Designing an antibody against a colicin D immunity protein domain

The target is a colicin D immunity protein domain-containing protein from Sneathia, and the sequence used may be just one domain of it.

Target sequence: MKFIDYINKIKKHLSNPNKTCDEYFKFYMEIDSNYPSKNLSYDEEYFVDDIREVTEYTEYWNKTKHFKKLDEELKKVLAKYGY

The binder is an antibody Fv, with a heavy chain (HC) and a light chain (LC).

Starting design: VH: EVQLLESGGGLVQPGGSLRLSCAASGFTFSSISMAWVRQAPGKGLEWVSRIRNSDGSTHYADSVKGRFTISRDNSKNTLYLQMNSLRAEDTAVYYCAGGLSYRTPRGIRYLPGPYSHWGQGTLVTVSS VL: DIQMTQSPSSLSASVGDRVTITCRASQSIHILLAWYQQKPGKAPKLLIYKADRLHTGVPSRFSGSGSGTEFSLTISGLQPDDFATYYCQQESDYSGTFGQGTKVEIK

Modelled complex:
Amino acid sequence: MKFIDYINKIKKHLSNPNKTCDEYFKFYMEIDSNYPSKNLSYDEEYFVDDIREVTEYTEYWNKTKHFKKLDEELKKVLAKYGY
Amino acid sequence: EVQLLESGGGLVQPGGSLRLSCAASGFTFSSISMAWVRQAPGKGLEWVSRIRNSDGSTHYADSVKGRFTISRDNSKNTLYLQMNSLRAEDTAVYYCAGGLSYRTPRGIRYLPGPYSHWGQGTLVTVSS
Amino acid sequence: DIQMTQSPSSLSASVGDRVTITCRASQSIHILLAWYQQKPGKAPKLLIYKADRLHTGVPSRFSGSGSGTEFSLTISGLQPDDFATYYCQQESDYSGTFGQGTKVEIK
């Protein structure tokens, strides 16, 4: 996945206020499995690393309450990098 | 145990050439981005060059572009710096540095910086 | 290039003191700042990365803070082993600019 597609997919997911558990699971499964690894700038490599740190909490992928916690962590990462 | 050991420093005349080597051990060399950082006597740290493990891309400080070439030989676990057209302002201790690696529940992850692995440096003196 | 300015250039403090070193970037680097310690005749050692993350094995008396253009390194309870020069480094691009350093002298 290219970096621009990765960031846009994350932003689109976070902009949706009403997500089902299936929508959460599909998003986190896709992002965790399909992260950018080529042609990254330095700051993009650090950003992807921080996002992956959030998505690797797979034990949280079982309830909407737990997915909402992961969403808050993603928002913190975006804010740290100015996205 | 991670170790980086620089060699190849010495006294050289202006306009001369030197090749620095950095022998690496104690980690998966091919997975680590590498850099050269120099320090002139009594001065601060200055980045010189880096080579990324992910795509092999190289970058240079403006002060050394066209004169210095960074390279790596993963079969020998060795980083090189070829220094040509040396000038007095190139006089410094040259450090070999490696990017960050750390353990996660899913394995070892690598970043191109910051530099968590350093050699002890090799002195290059450019003087008549 | 992104310019990194440290202050102070040097400081003197007693064992047990709290000391703070600041680093300013000429443009936003978000959280992409590292801190290093260097003792005379030795290579630098990484202390802090991503502004506030403590590197493995670094004592908890070291802490980092800041974002954007203003950053600080704090040593709470200064020890004799902390006598050294400290450098900040931006990691926002591959040029990785260092600050000019801050020398910490004990006593």

The site is largely helical, mixing tyrosines (Y42, Y46, Y57, Y81) with acidic residues (D32, D43, E45, D49, D50, E53, E56). Antibody residues carry HC or LC and are numbered sequentially along each chain; unlabelled residues are the target's. All structures and binding outcomes here are computer predictions, not laboratory measurements. Each mutant is built on and compared with the current lead, initially the starting design.

HC Y102E + LC I31F is predicted to diminish binding. HC Y102 hydrogen-bonds to D49, while LC I31 rests against K80 and Y81. The mutant cannot be placed reliably, so repulsion between the new glutamate and D49 is only a possible cause.

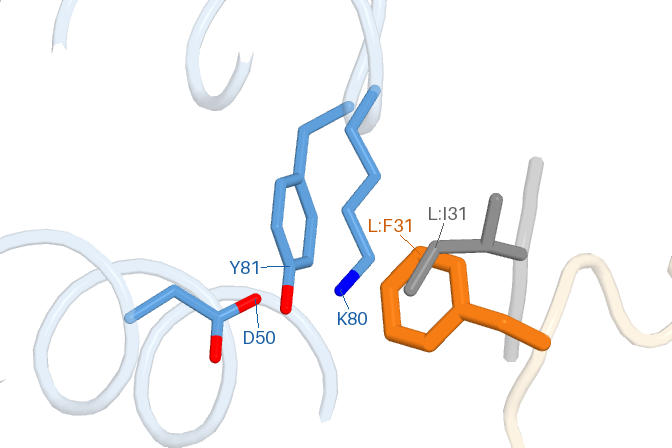
LC I31F near D50, K80 and Y81, with the old side chain gray, the new one orange and target residues blue. The close-ups each come from a single predicted structure, whose polar contacts are dashed; the text follows the consensus of the predictions, so the two can differ.

LC I31L is predicted to diminish binding sharply, leaving no dependable model of the complex. Leucine matches isoleucine in size but branches differently, so shape may matter beside K80 and Y81.

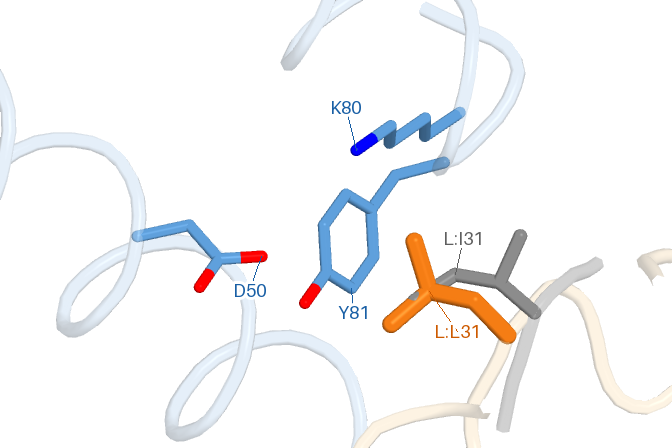
LC I31L near D50, K80 and Y81.

With HC R109K + LC I31Q, predicted binding diminishes greatly. HC R109, in CDR-H3, forms salt bridges with D49 and E56, which lysine's smaller charged group may struggle to span. However, LC 31 changes too, and the mutant's position is uncertain.

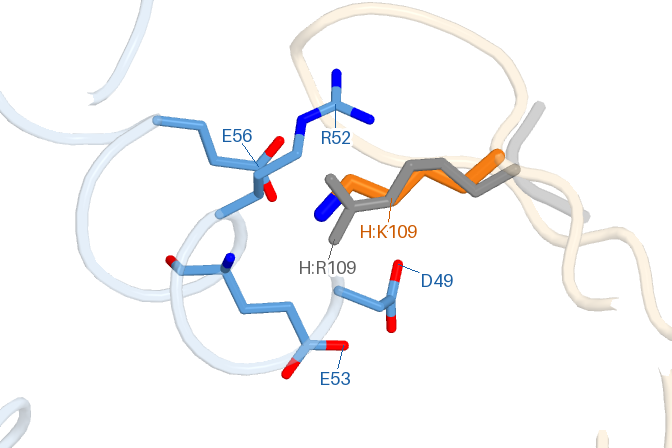
HC R109K near the target's D49, R52, E53 and E56.

HC T104R + LC L32D is predicted to diminish binding severely and yields no trustworthy structure. HC T104 only grazes E56, whereas LC L32 nestles among D43, Y46 and Y81. Aspartate there would plausibly sacrifice hydrophobic contact and repel D43.

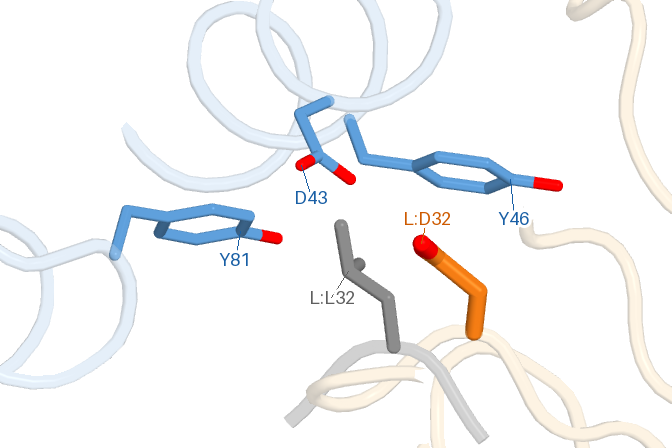
LC L32D near D43, Y46 and Y81.

LC I31H + LC S92L + LC Y94W leaves predicted binding about unchanged. Histidine keeps the K80 and Y81 contacts and adds a hydrogen bond to D50, leucine stays peripheral, and tryptophan takes over against Y42. LC 31 can thus accept a polar ring, at least in this company.

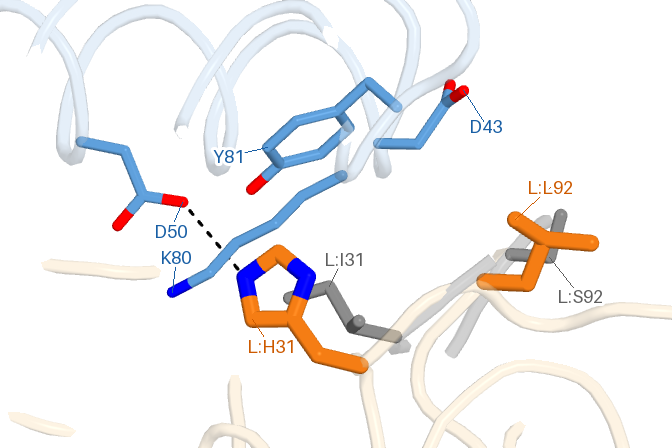
LC I31H and LC S92L near D43, D50, K80 and Y81.

LC L32I is predicted to boost binding. Isoleucine touches the same D43, Y46 and Y81, while LC S92 gains a hydrogen bond to D43 and LC E91 loses one to Y46. A subtly better fit may be responsible. This mutant becomes the current lead.

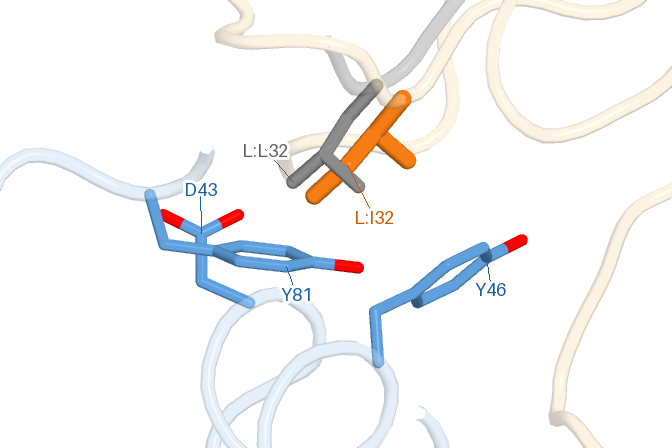
LC L32I near D43, Y46 and Y81.

HC P114R is predicted to diminish binding heavily, with no reliable placement. The proline hardly reaches Y46, so contacts explain little; its ring may instead hold CDR-H3 in shape.

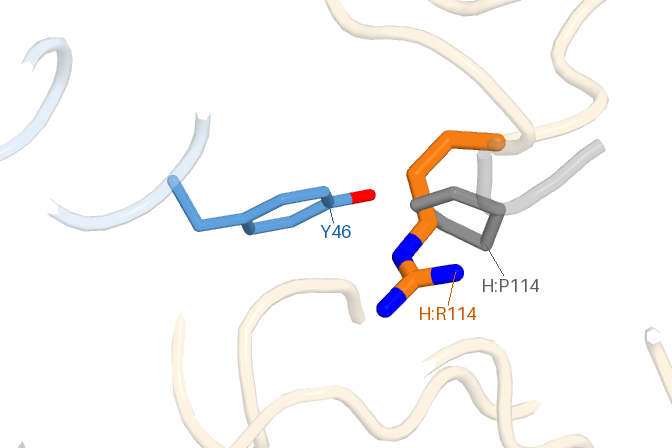
HC P114R near Y46.

For HC R109K + HC L111A, predicted binding diminishes steeply and the arrangement is unresolved. Besides altering the arginine that bridges D49 and E56, this pair removes most of a side chain lying against Y46 and D49. Either could be costly.

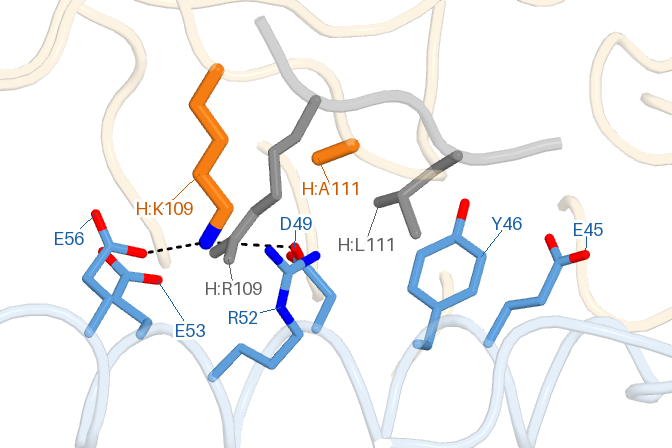
HC R109K and HC L111A near the target's E45, Y46, D49, R52, E53 and E56.

LC K50Y is predicted to diminish binding greatly. No credible complex emerges, but tyrosine cannot reproduce the lysine's salt bridges with D49 and D50, suggesting that positive charge matters in this part of CDR-L2.

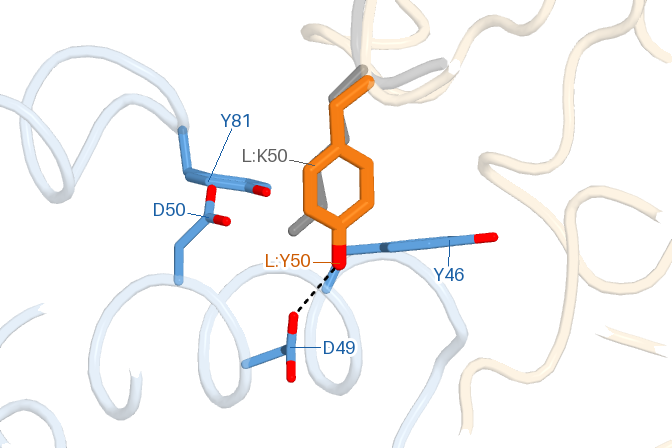
LC K50Y near Y46, D49, D50 and Y81.

LC H30K + LC Y94S is predicted to boost binding. Lysine gives up histidine's hydrogen bond to the Y81 backbone, stays against that residue and forms a salt bridge with D43. Serine relinquishes most contact with Y42, and LC E91 regains its bond to Y46. The salt bridge is a plausible benefit, though untested alone. Both replacements enter the current lead.

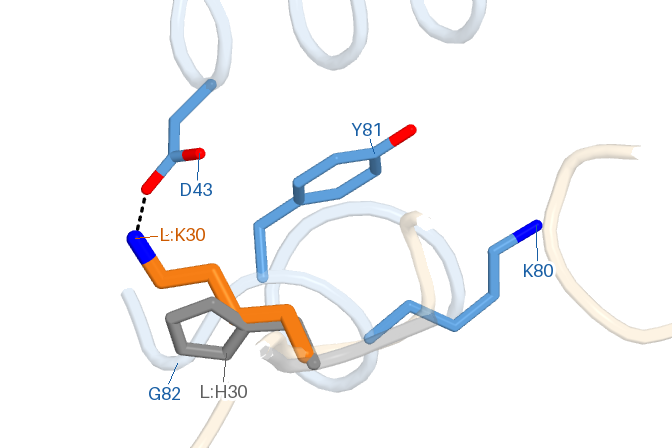
LC H30K near D43, K80, Y81 and G82.

HC L111N + HC P112T is predicted to diminish binding. The new residues hydrogen-bond to D49 and E45 respectively, but neither keeps its predecessor's contact with Y46. Covering that ring seems more valuable than the added polar bonds.

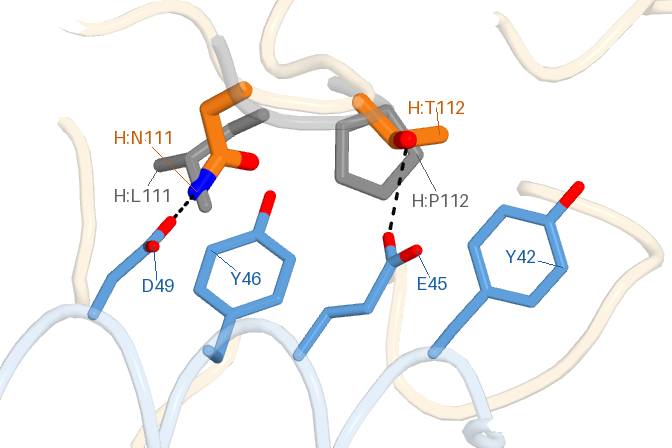
HC L111N and HC P112T near Y42, E45, Y46 and D49.

HC R109K + HC P112E + LC R53K is predicted to diminish binding substantially. HC K109 holds D49 but loses E56, and HC E112 abandons Y42 and Y46 while bringing negative charge close to E45. LC K53 preserves the salt bridges with D50 and E53, so the HC replacements are likelier causes.

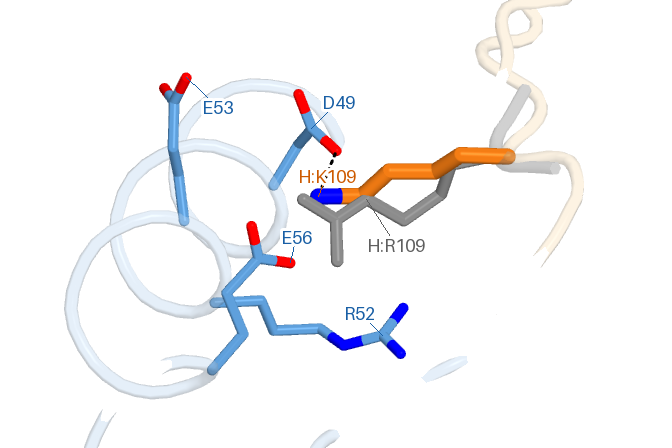
HC R109K near the target's D49, R52, E53 and E56.

LC S92F makes little difference to predicted binding. Phenylalanine leans on D43 where serine made a hydrogen bond, and gains and losses elsewhere appear to balance. The current lead keeps serine.

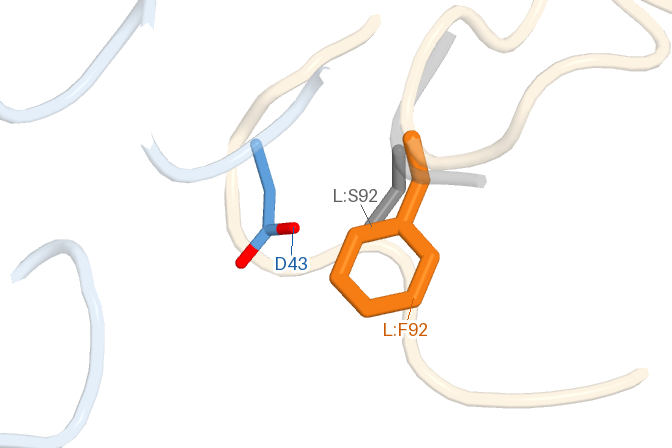
LC S92F near D43.

HC P105L + HC L111E + LC E91Y is predicted to boost binding. Leucine lies against E56 and Y57, where proline only skimmed E56. LC Y91 sits against Y46 and hydrogen-bonds to it through its own backbone. HC E111 retains contact with Y46 and D49, despite placing negative charge near D49 and D50, and HC Y102 loses its bond to D49. Broader tyrosine coverage may outweigh these costs, but no replacement can be credited alone. All three join the current lead.

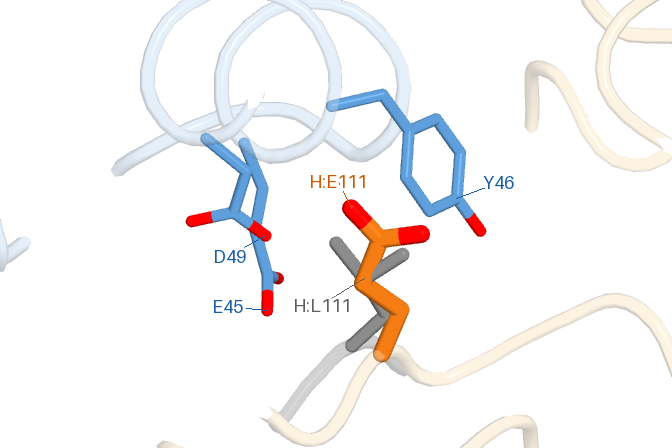
HC L111E near E45, Y46 and D49.

Predicted binding diminishes drastically with HC T104N + LC K30Y. HC T104 is marginal to the interface, whereas replacing LC K30 removes the salt bridge with D43. That loss is a reasonable suspect, although the mutant's own placement is unreliable.

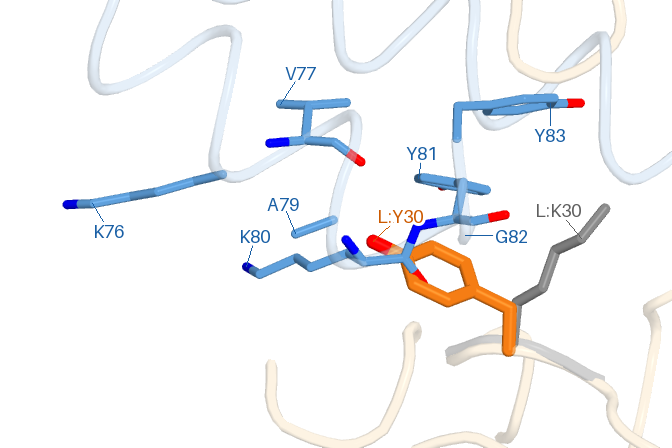
LC K30Y near K76, V77, A79, K80, Y81, G82 and Y83, with the mutant overlaid on the earlier design's pose.

HC R50Y + HC G113Y + LC I31Q is predicted to diminish binding greatly. The original residues meet Y42, Y46 and the K80–Y81 patch, respectively. A ring may not fit where glycine's backbone bonds to Y46, but without a dependable structure the effects cannot be separated.

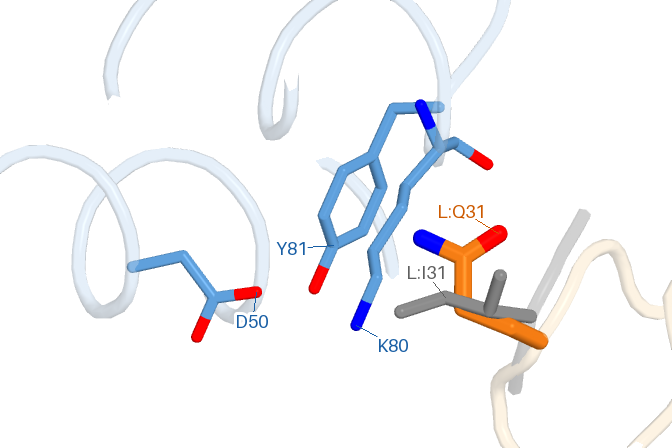
LC I31Q near D50, K80 and Y81.

HC R52P + HC R109Y is predicted to diminish binding sharply. Proline forfeits the salt bridge with E45 and hydrogen bonds to the L40 and S41 backbone. Tyrosine still touches D49 but drops the salt bridges that HC R109 now makes with E53 and E56. New polar contacts elsewhere apparently cannot compensate.

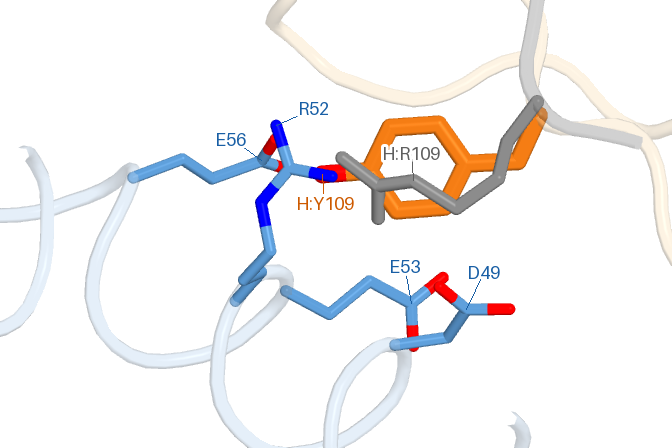
HC R109Y near the target's D49, R52, E53 and E56.

With HC Y110N + HC G113R, predicted binding diminishes by a wide margin. Asparagine loses the tyrosine's faint contact with E45 and D49, and arginine loses glycine's backbone bond to Y46. HC R52 also lets go of L40 and Y42, hinting that the disturbance spreads beyond CDR-H3.

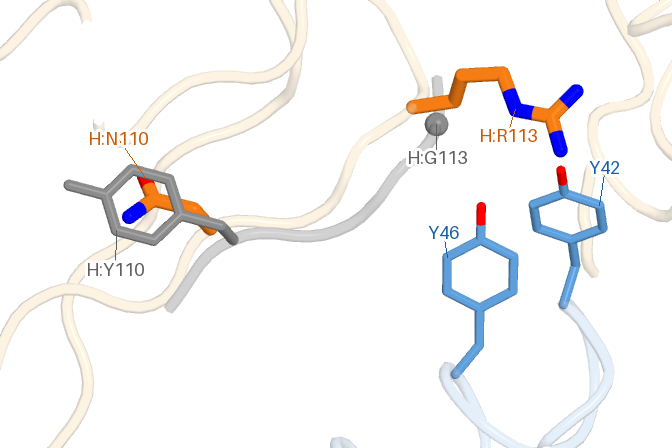
HC Y110N and HC G113R near Y42 and Y46.

The best design overall carries HC P105L + HC L111E + LC H30K + LC L32I + LC E91Y + LC Y94S. Its interface is modelled with confidence, and it is predicted to bind far better than the starting design.

Final design: VH: EVQLLESGGGLVQPGGSLRLSCAASGFTFSSISMAWVRQAPGKGLEWVSRIRNSDGSTHYADSVKGRFTISRDNSKNTLYLQMNSLRAEDTAVYYCAGGLSYRTLRGIRYEPGPYSHWGQGTLVTVSS VL: DIQMTQSPSSLSASVGDRVTITCRASQSIKIILAWYQQKPGKAPKLLIYKADRLHTGVPSRFSGSGSGTEFSLTISGLQPDDFATYYCQQYSDSSGTFGQGTKVEIK

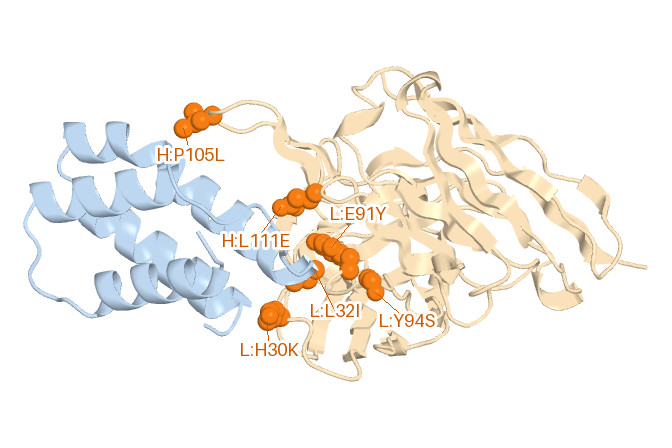
The final complex, with the target pale blue, the binder pale orange and side chains that differ from the start as orange spheres.

The predictions favor a binder that covers the target's tyrosines and meets the surrounding acids with positive charge. Y46 is central, enclosed by LC I32, LC Y91, HC E111 and HC P112, with a backbone hydrogen bond from HC G113. Isoleucine suits LC 31 and LC 32 against Y81, HC R50 and HC P112 cover Y42, and HC L105 reaches Y57. Around this core, the favored residues are arginine at HC 52 for E45, HC 106 for D32 and HC 109 for E53 and E56, lysine at LC 30 for D43, and LC K50 and LC R53 for D50. LC 92 and LC 94 appear more forgiving.

The predictions argue against removing those positive charges, trading Y46 coverage for hydrogen bonds, or putting large side chains at HC 113 and HC 114, though much of this evidence comes from combined replacements. Added acids are risky, with HC E111 a tolerated exception in its combination. Even conservative replacements need checking, since leucine fares worse than isoleucine at both LC 31 and LC 32.